# A minibinder against Streptomyces V-type ATP synthase subunit D

Target sequence: MRLRHSLEVARRGADLLDQKLRIPRTRHEELLRAEHTARDHWHERLREAETWLRRGLLLGGEESLDAPERTRPAGLEIVWTSTMGVRHPQTASCTVPEREPEALSPANTALVQAEAAYAEAVPAAAQYAVARTAARVVGAEVLSTRQRVRALQRHWIPRLEQALARVDLALEQSEHEDAVRRRWAARALADDT

Starting binder, 63 residues: MAPLFFEFLGNGKFSFEFSLSFYTFFIAALQEALEKKAKDPDYTDEEFQEAFNKTFGKLSKKK

Modelled complex:
Amino acid sequence: MRLRHSLEVARRGADLLDQKLRIPRTRHEELLRAEHTARDHWHERLREAETWLRRGLLLGGEESLDAPERTRPAGLEIVWTSTMGVRHPQTASCTVPEREPEALSPANTALVQAEAAYAEAVPAAAQYAVARTAARVVGAEVLSTRQRVRALQRHWIPRLEQALARVDLALEQSEHEDAVRRRWAARALADDT
Amino acid sequence: MAPLFFEFLGNGKFSFEFSLSFYTFFIAALQEALEKKAKDPDYTDEEFQEAFNKTFGKLSKKK
Repeated sequence: MRLRHSLEVARRGADLLDQKLRIPRTRHEELLRAEHTARDHWHERLREAETWLRRGLLLGGEESLDAPERTRPAGLEIVWTSTMGVRHPQTASCTVPEREPEALSPANTALVQAEAAYAEAVPAAAQYAVARTAARVVGAEVLSTRQRVRALQRHWIPRLEQALARVDLALEQSEHEDAVRRRWAARALADDT
Repeated sequence: MAPLFFEFLGNGKFSFEFSLSFYTFFIAALQEALEKKAKDPDYTDEEFQEAFNKTFGKLSKKK
């Protein structure tokens, strides 16, 4: 009775969790595809930047890279969202400071293009980090939920079933014993008349 | 506006070795800080910035 309700609740919970896994698995697969796309985009931006850099070095030699460096703060803003009650990043937007007017210009047009391309690779790399983090965080939640479902199916539900079977057997024995006692009591009343 | 700041090397030395190292360290440091912020709803923007700087500084040699 009480144990039977516990088993029913556990079975329904496992079924609901298993059904609930389909939406997060689809979302996780979407996040994995977004990660793959973001990685390819980042690699593409780097490849373009390296091509321009090689062109710039051919035109001006490696000495054209010896201009003094200026460190400039860049801003990064992360938009967060939630999947399965788990927070994860969704997008990154990057604010890159403009070149200062007095800053040394690259030695040639190809190096100007290379600098721009490397600057574009920064938001692409940030988006890749964001997409990879989202996929990993959601993937961990999918795995955790699956482990809970497996634990219910493999260990907890069978133990409740065994316990229920033992209670049912005990109740059948008790009802048999009560029937015997009632038969005894009825027989005793009938003898007194 | 922008909750995370990091050094950006403009109009300067762009080498194959630096560009590979920068992006590899940047991605690793950002991912680690993002994972920490995802796990802790009370994680502040300052803690996020410190975590990024610590990891990025550790992976890169600051001169």

The site on the target, V-type ATP synthase subunit D from an unclassified Streptomyces, combined an exposed strand with a largely hydrophobic helical face. The binder's first strand paired with the backbone of target Ala74 and Leu76. Its first helix lay along the target helix running from Tyr118 to Arg136, where alanines and valines left room for large side chains.

All structures and binding effects described here were computed, and none was measured.

## G12S

Swapping binder loop residue Gly12 for serine left predicted binding essentially unchanged. Both residues only grazed target Leu65 and Ala67, so the hydroxyl probably had little to engage. Binder Lys13 gained a contact with target Asp66, but the starting design remained the running best.

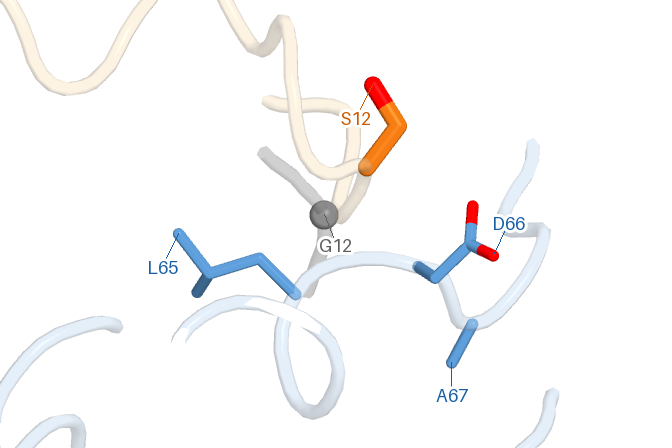
G12S, with the old binder laid onto the new pose, showing the old residue in gray, the new in orange and target Leu65, Asp66 and Ala67 in blue. Throughout, dashed lines are the polar contacts of just the one model drawn; a bond that most other predictions lack is treated as absent in the text.

## L4F/E7Q

With L4F in the binder's strand and E7Q just beyond it, the variant was predicted to bind about as well, and neither swap was kept. Phe4 preserved leucine's packing and backbone hydrogen bond with target Leu76, while Gln7 rested against target Thr71 as glutamate had. Despite a few contact changes elsewhere, the new residues seemed to do the same jobs as the old.

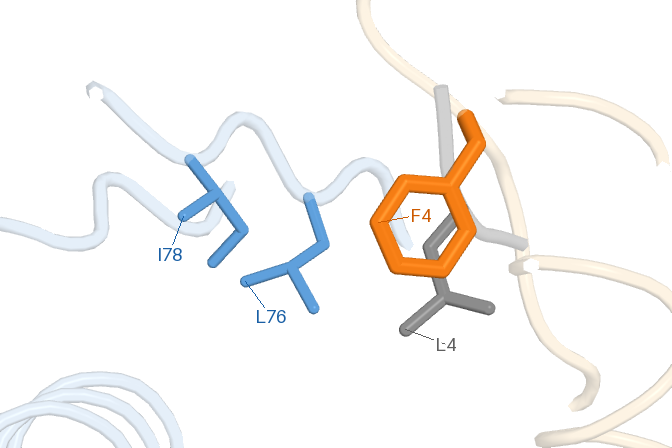
L4F beside target Leu76 and Ile78.

## S19M

S19M, in the binder's first helix, gave a better predicted binder and became the running best. Both side chains touched target Tyr118, but methionine's long, nonpolar chain plausibly suited the aromatic ring better than a small hydroxyl did. New contacts from binder Phe6, Leu9 and Phe16 to target Cys94, Glu115 and Arg54, respectively, may also have helped.

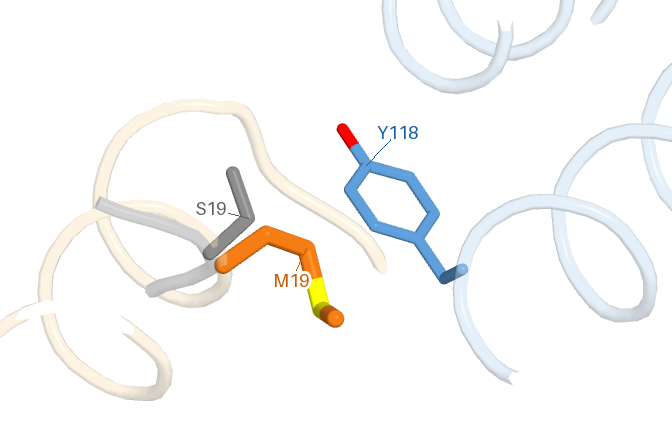
S19M beside target Tyr118.

## F6M

Predicted binding was greatly reduced by the strand swap F6M. Binder Phe6 had touched target Ala74, Cys94 and Val122, whereas methionine reached only Ala74. The backbone hydrogen bonds to target Ala74 and Leu76 also disappeared, suggesting that the ring had helped hold the paired strands together.

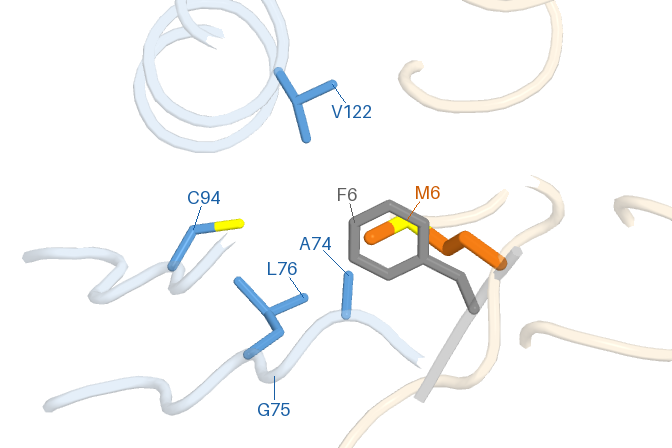
F6M with target Ala74, Gly75, Leu76, Cys94 and Val122.

## F8V

The loop swap F8V made a poorer predicted binder. Binder Phe8 had nestled among target Val96, Tyr118, Ala119 and Val122. Valine instead touched target Ala74 and formed a backbone hydrogen bond with target Arg72, which apparently did not make up for leaving that hydrophobic patch.

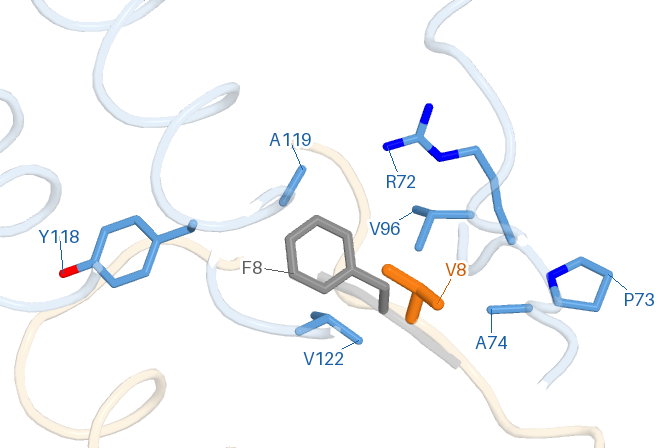
F8V with target Arg72, Ala74, Val96, Tyr118, Ala119 and Val122.

## F8L

With leucine at the same position, the binder was predicted to bind far worse than the running best. Of the ring's contacts, Leu8 retained only target Val122. Hydrophobicity alone seemed insufficient where a broad aromatic ring had spanned the patch.

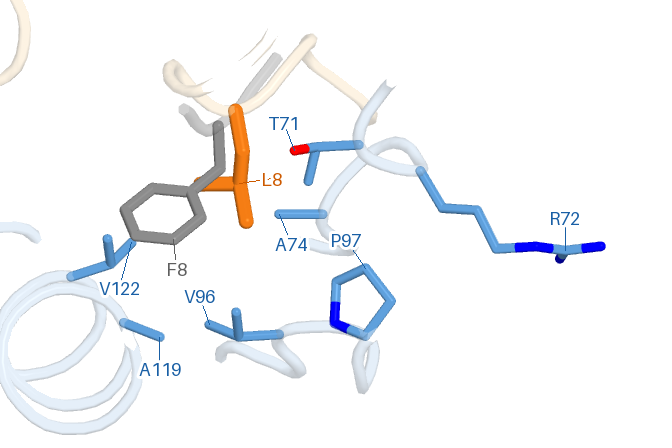
F8L amid target residues including Val96, Ala119 and Val122.

## G10Q/L34F

Combining G10Q in the binder's loop with L34F in its first helix sharply reduced predicted binding. Gly10 had only brushed target Thr71, while Leu34 had sat among target Ile78, Trp80, Pro89, Val130 and Thr133. The variant could not be placed reliably on the target. A crowded pocket or a loss of glycine's flexibility could be responsible, but the swaps were not tested separately.

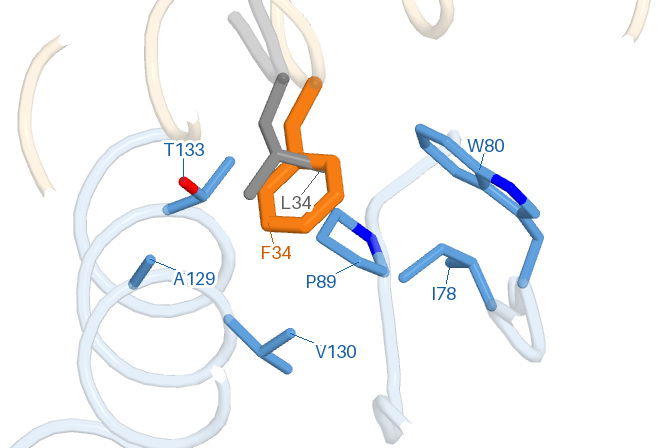
L34F with target Ile78, Trp80, Pro89, Ala129, Val130 and Thr133.

## E35V

The helix swap E35V made little difference to predicted binding and was not carried forward. Binder Glu35 had formed a salt bridge with target Arg136, whereas valine merely skimmed target Thr133. The bridge seemed to contribute little, as is common for ion pairs that compete with water.

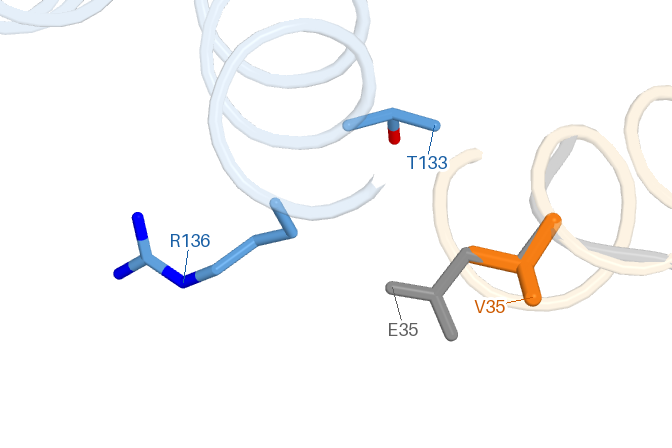
E35V near target Thr133 and Arg136.

## F8M

F8M produced a much poorer predicted binder. Methionine made no lasting target contact in place of the ring's, and the binder shifted, losing its original strand pairing. Since valine, leucine and methionine all fell short, the shape of binder Phe8 probably mattered.

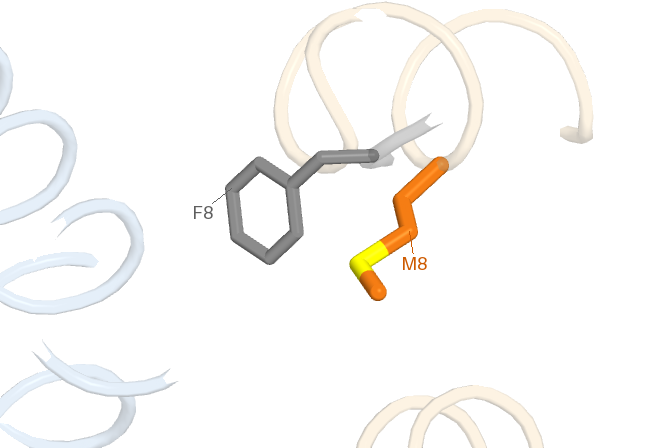
F8M, with the old binder laid onto the new pose and no target residue close enough to draw.

## L4S/L34A

The L4S/L34A variant was predicted to bind far worse. Binder Leu4 had leaned on target Leu76 and binder Leu34 had occupied the pocket beside target Trp80, but with both shortened, no dependable binding arrangement emerged. Lost hydrophobic surface was a likely cause, though neither swap could be singled out.

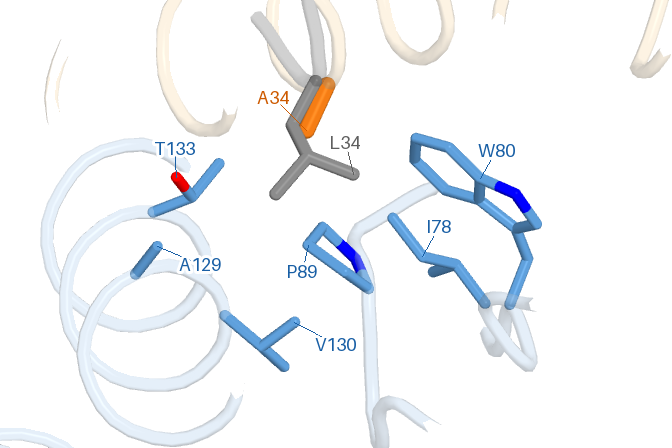
L34A with target Ile78, Trp80, Pro89, Ala129, Val130 and Thr133.

## E35L

Predicted binding stayed about level with E35L, so the running best kept Glu35. Leucine traded the salt bridge to target Arg136 for packing against target Thr133. Like valine, it suggested that the charge here was dispensable.

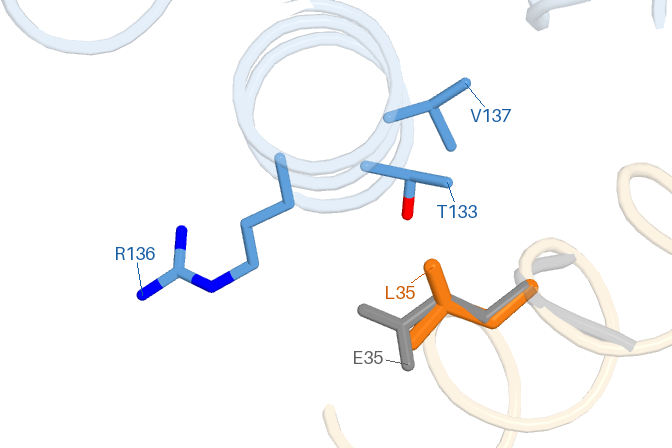
E35L near target Thr133, Arg136 and Val137.

## E7L

The loop swap E7L left the design a far poorer predicted binder. Binder Glu7 had made only glancing contact with target Thr71 and Arg72, and leucine found no stable partner. The binder moved and lost its backbone hydrogen bonds to target Ala74 and Leu76. Glutamate's faint contacts did not explain so large an effect, although the earlier tolerance of glutamine hinted at a preference for polarity.

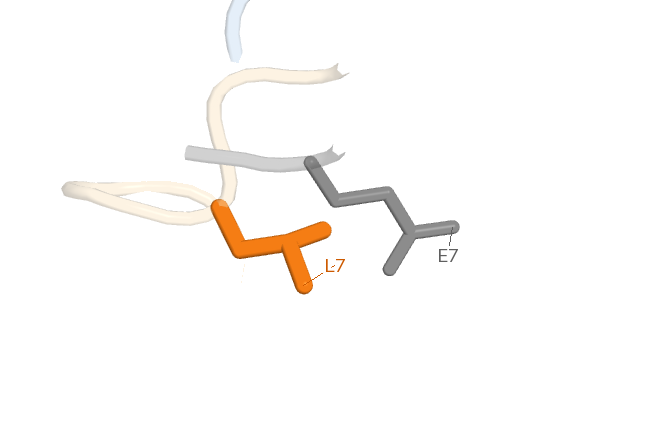
E7L, with the old binder overlaid on the new pose and no target residue within drawing range.

## L4I/L34M

Predicted binding was improved by L4I/L34M, and both swaps joined S19M in the running best. Binder Ile4 kept the packing and backbone hydrogen bond with target Leu76, and its neighbor Phe5 picked up target Gly75. Binder Met34 retained all of leucine's pocket contacts and also reached target Ala129. Isoleucine's preference for strands and methionine's flexible reach were both plausible contributors, but their effects could not be separated.

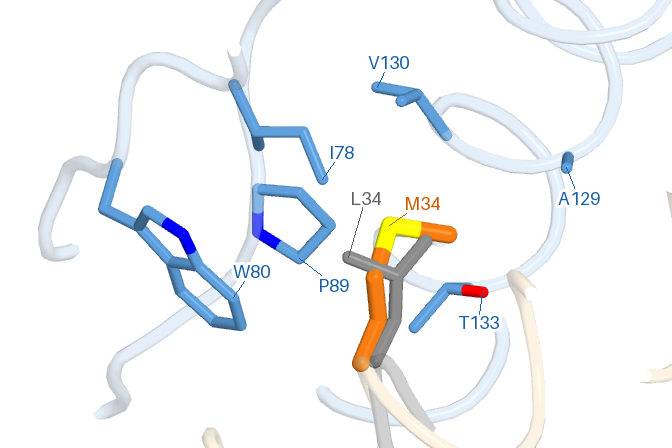
L34M with target Ile78, Trp80, Pro89, Ala129, Val130 and Thr133.

## S15I

S15I, just before the binder's first helix, was predicted to bind much worse than the new running best. Serine and isoleucine alike scarcely reached target Leu53, but adjacent binder Phe14 lost its contacts with target Leu65, Leu111 and Ala114. The bulky, branched residue may have altered the loop that positioned this ring.

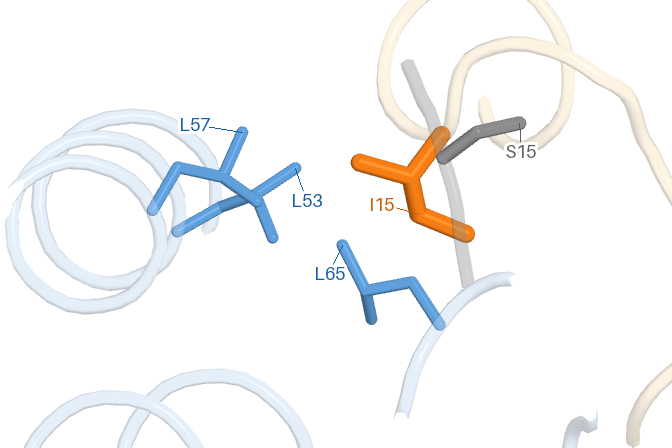
S15I near target Leu53, Leu57 and Leu65.

## A38I/P41Y

A large drop in predicted binding followed A38I/P41Y. Binder Ala38, late in the first helix, had fitted against target Trp80 and Val137, while binder Pro41 in the following loop had lightly touched target Arg87. The variant's position on the target was uncertain, leaving crowding by isoleucine and loss of proline's rigidity as untested explanations.

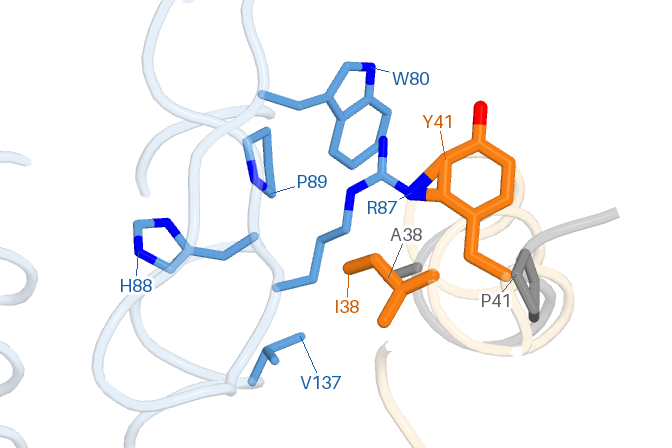
A38I/P41Y with target Trp80, Arg87, His88, Pro89 and Val137.

## F6V/F14K

Together, F6V and F14K made a much poorer predicted binder. Binder Val6 kept the backbone hydrogen bond to target Ala74 but none of the ring's packing. Binder Phe14 had reached from its loop to target Leu53, Leu65, Leu111, Ala114, Glu115 and Tyr118, whereas lysine only grazed Leu65. Either loss of aromatic packing could have been costly, and a charged side chain seemed ill suited to that mostly nonpolar pocket.

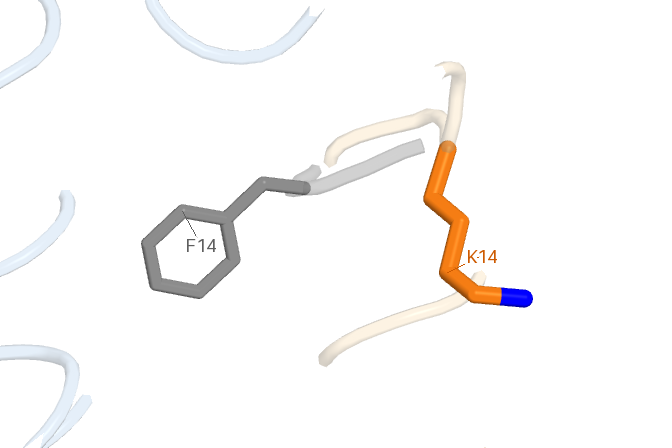
F14K, with the old binder laid onto the new pose and no target residue near enough to show.

## L30F/K37N

The helix swaps L30F/K37N greatly reduced predicted binding. Binder Leu30 had sat between target Leu76, Ala126 and Ala129, and binder Lys37 had lain against target Trp80, near the like charge of target Arg87. No trustworthy placement was found for the variant. Crowding by the ring or loss of lysine's packing may have outweighed any relief of repulsion.

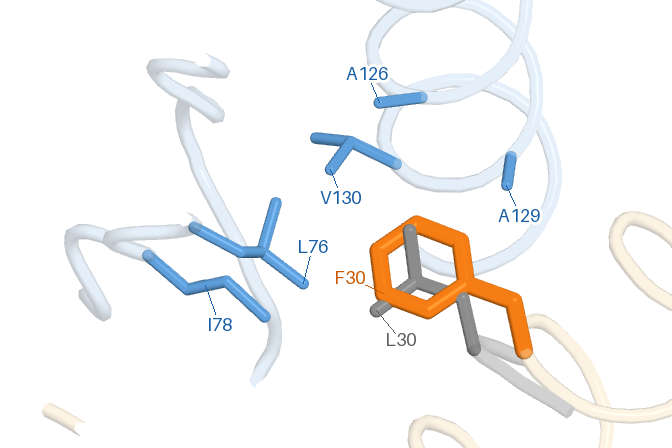
L30F with target Leu76, Ile78, Ala126, Ala129 and Val130.

## The final design and what the target favored

The best design overall carried L4I/S19M/L34M. It was predicted to bind far better than the starting design, and its interface was modelled with confidence.

Final sequence: MAPIFFEFLGNGKFSFEFMLSFYTFFIAALQEAMEKKAKDPDYTDEEFQEAFNKTFGKLSKKK

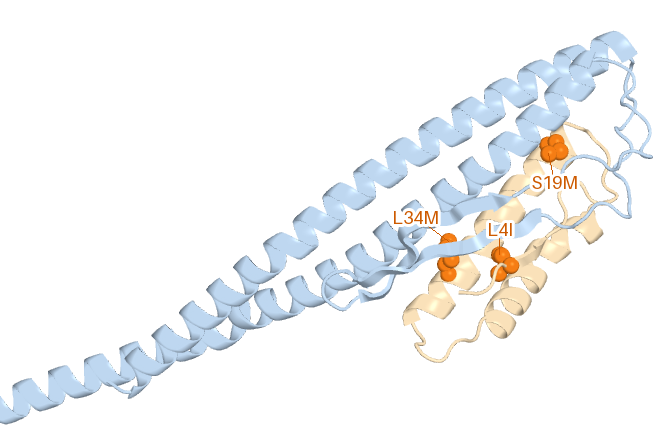
The final complex, with the target in pale blue, the binder in pale orange and the side chains changed by L4I/S19M/L34M as orange spheres.

The predictions favored a binder strand paired with target Ala74 and Leu76, with a hydrophobic residue at binder position 4. Phenylalanine at binder positions 6 and 8 had the most direct support, and Phe14 had indirect support. Along the binder helix, methionine was preferred to serine at 19, against target Tyr118, and leucine or methionine at 34 suited the pocket beside target Trp80. Binder Tyr23, Phe26 and Ile27 covered the middle of the site but were never varied, while position 35 accepted charged or aliphatic residues.

The predictions argued against aliphatic replacements for binder Phe6 or Phe8, and against leucine at 7 or isoleucine at 15, where polar residues fared better despite little target contact. They also suggested caution with added bulk at binder positions 30 and 38, and with a ring or a very small residue at 34, although that evidence came only from paired swaps.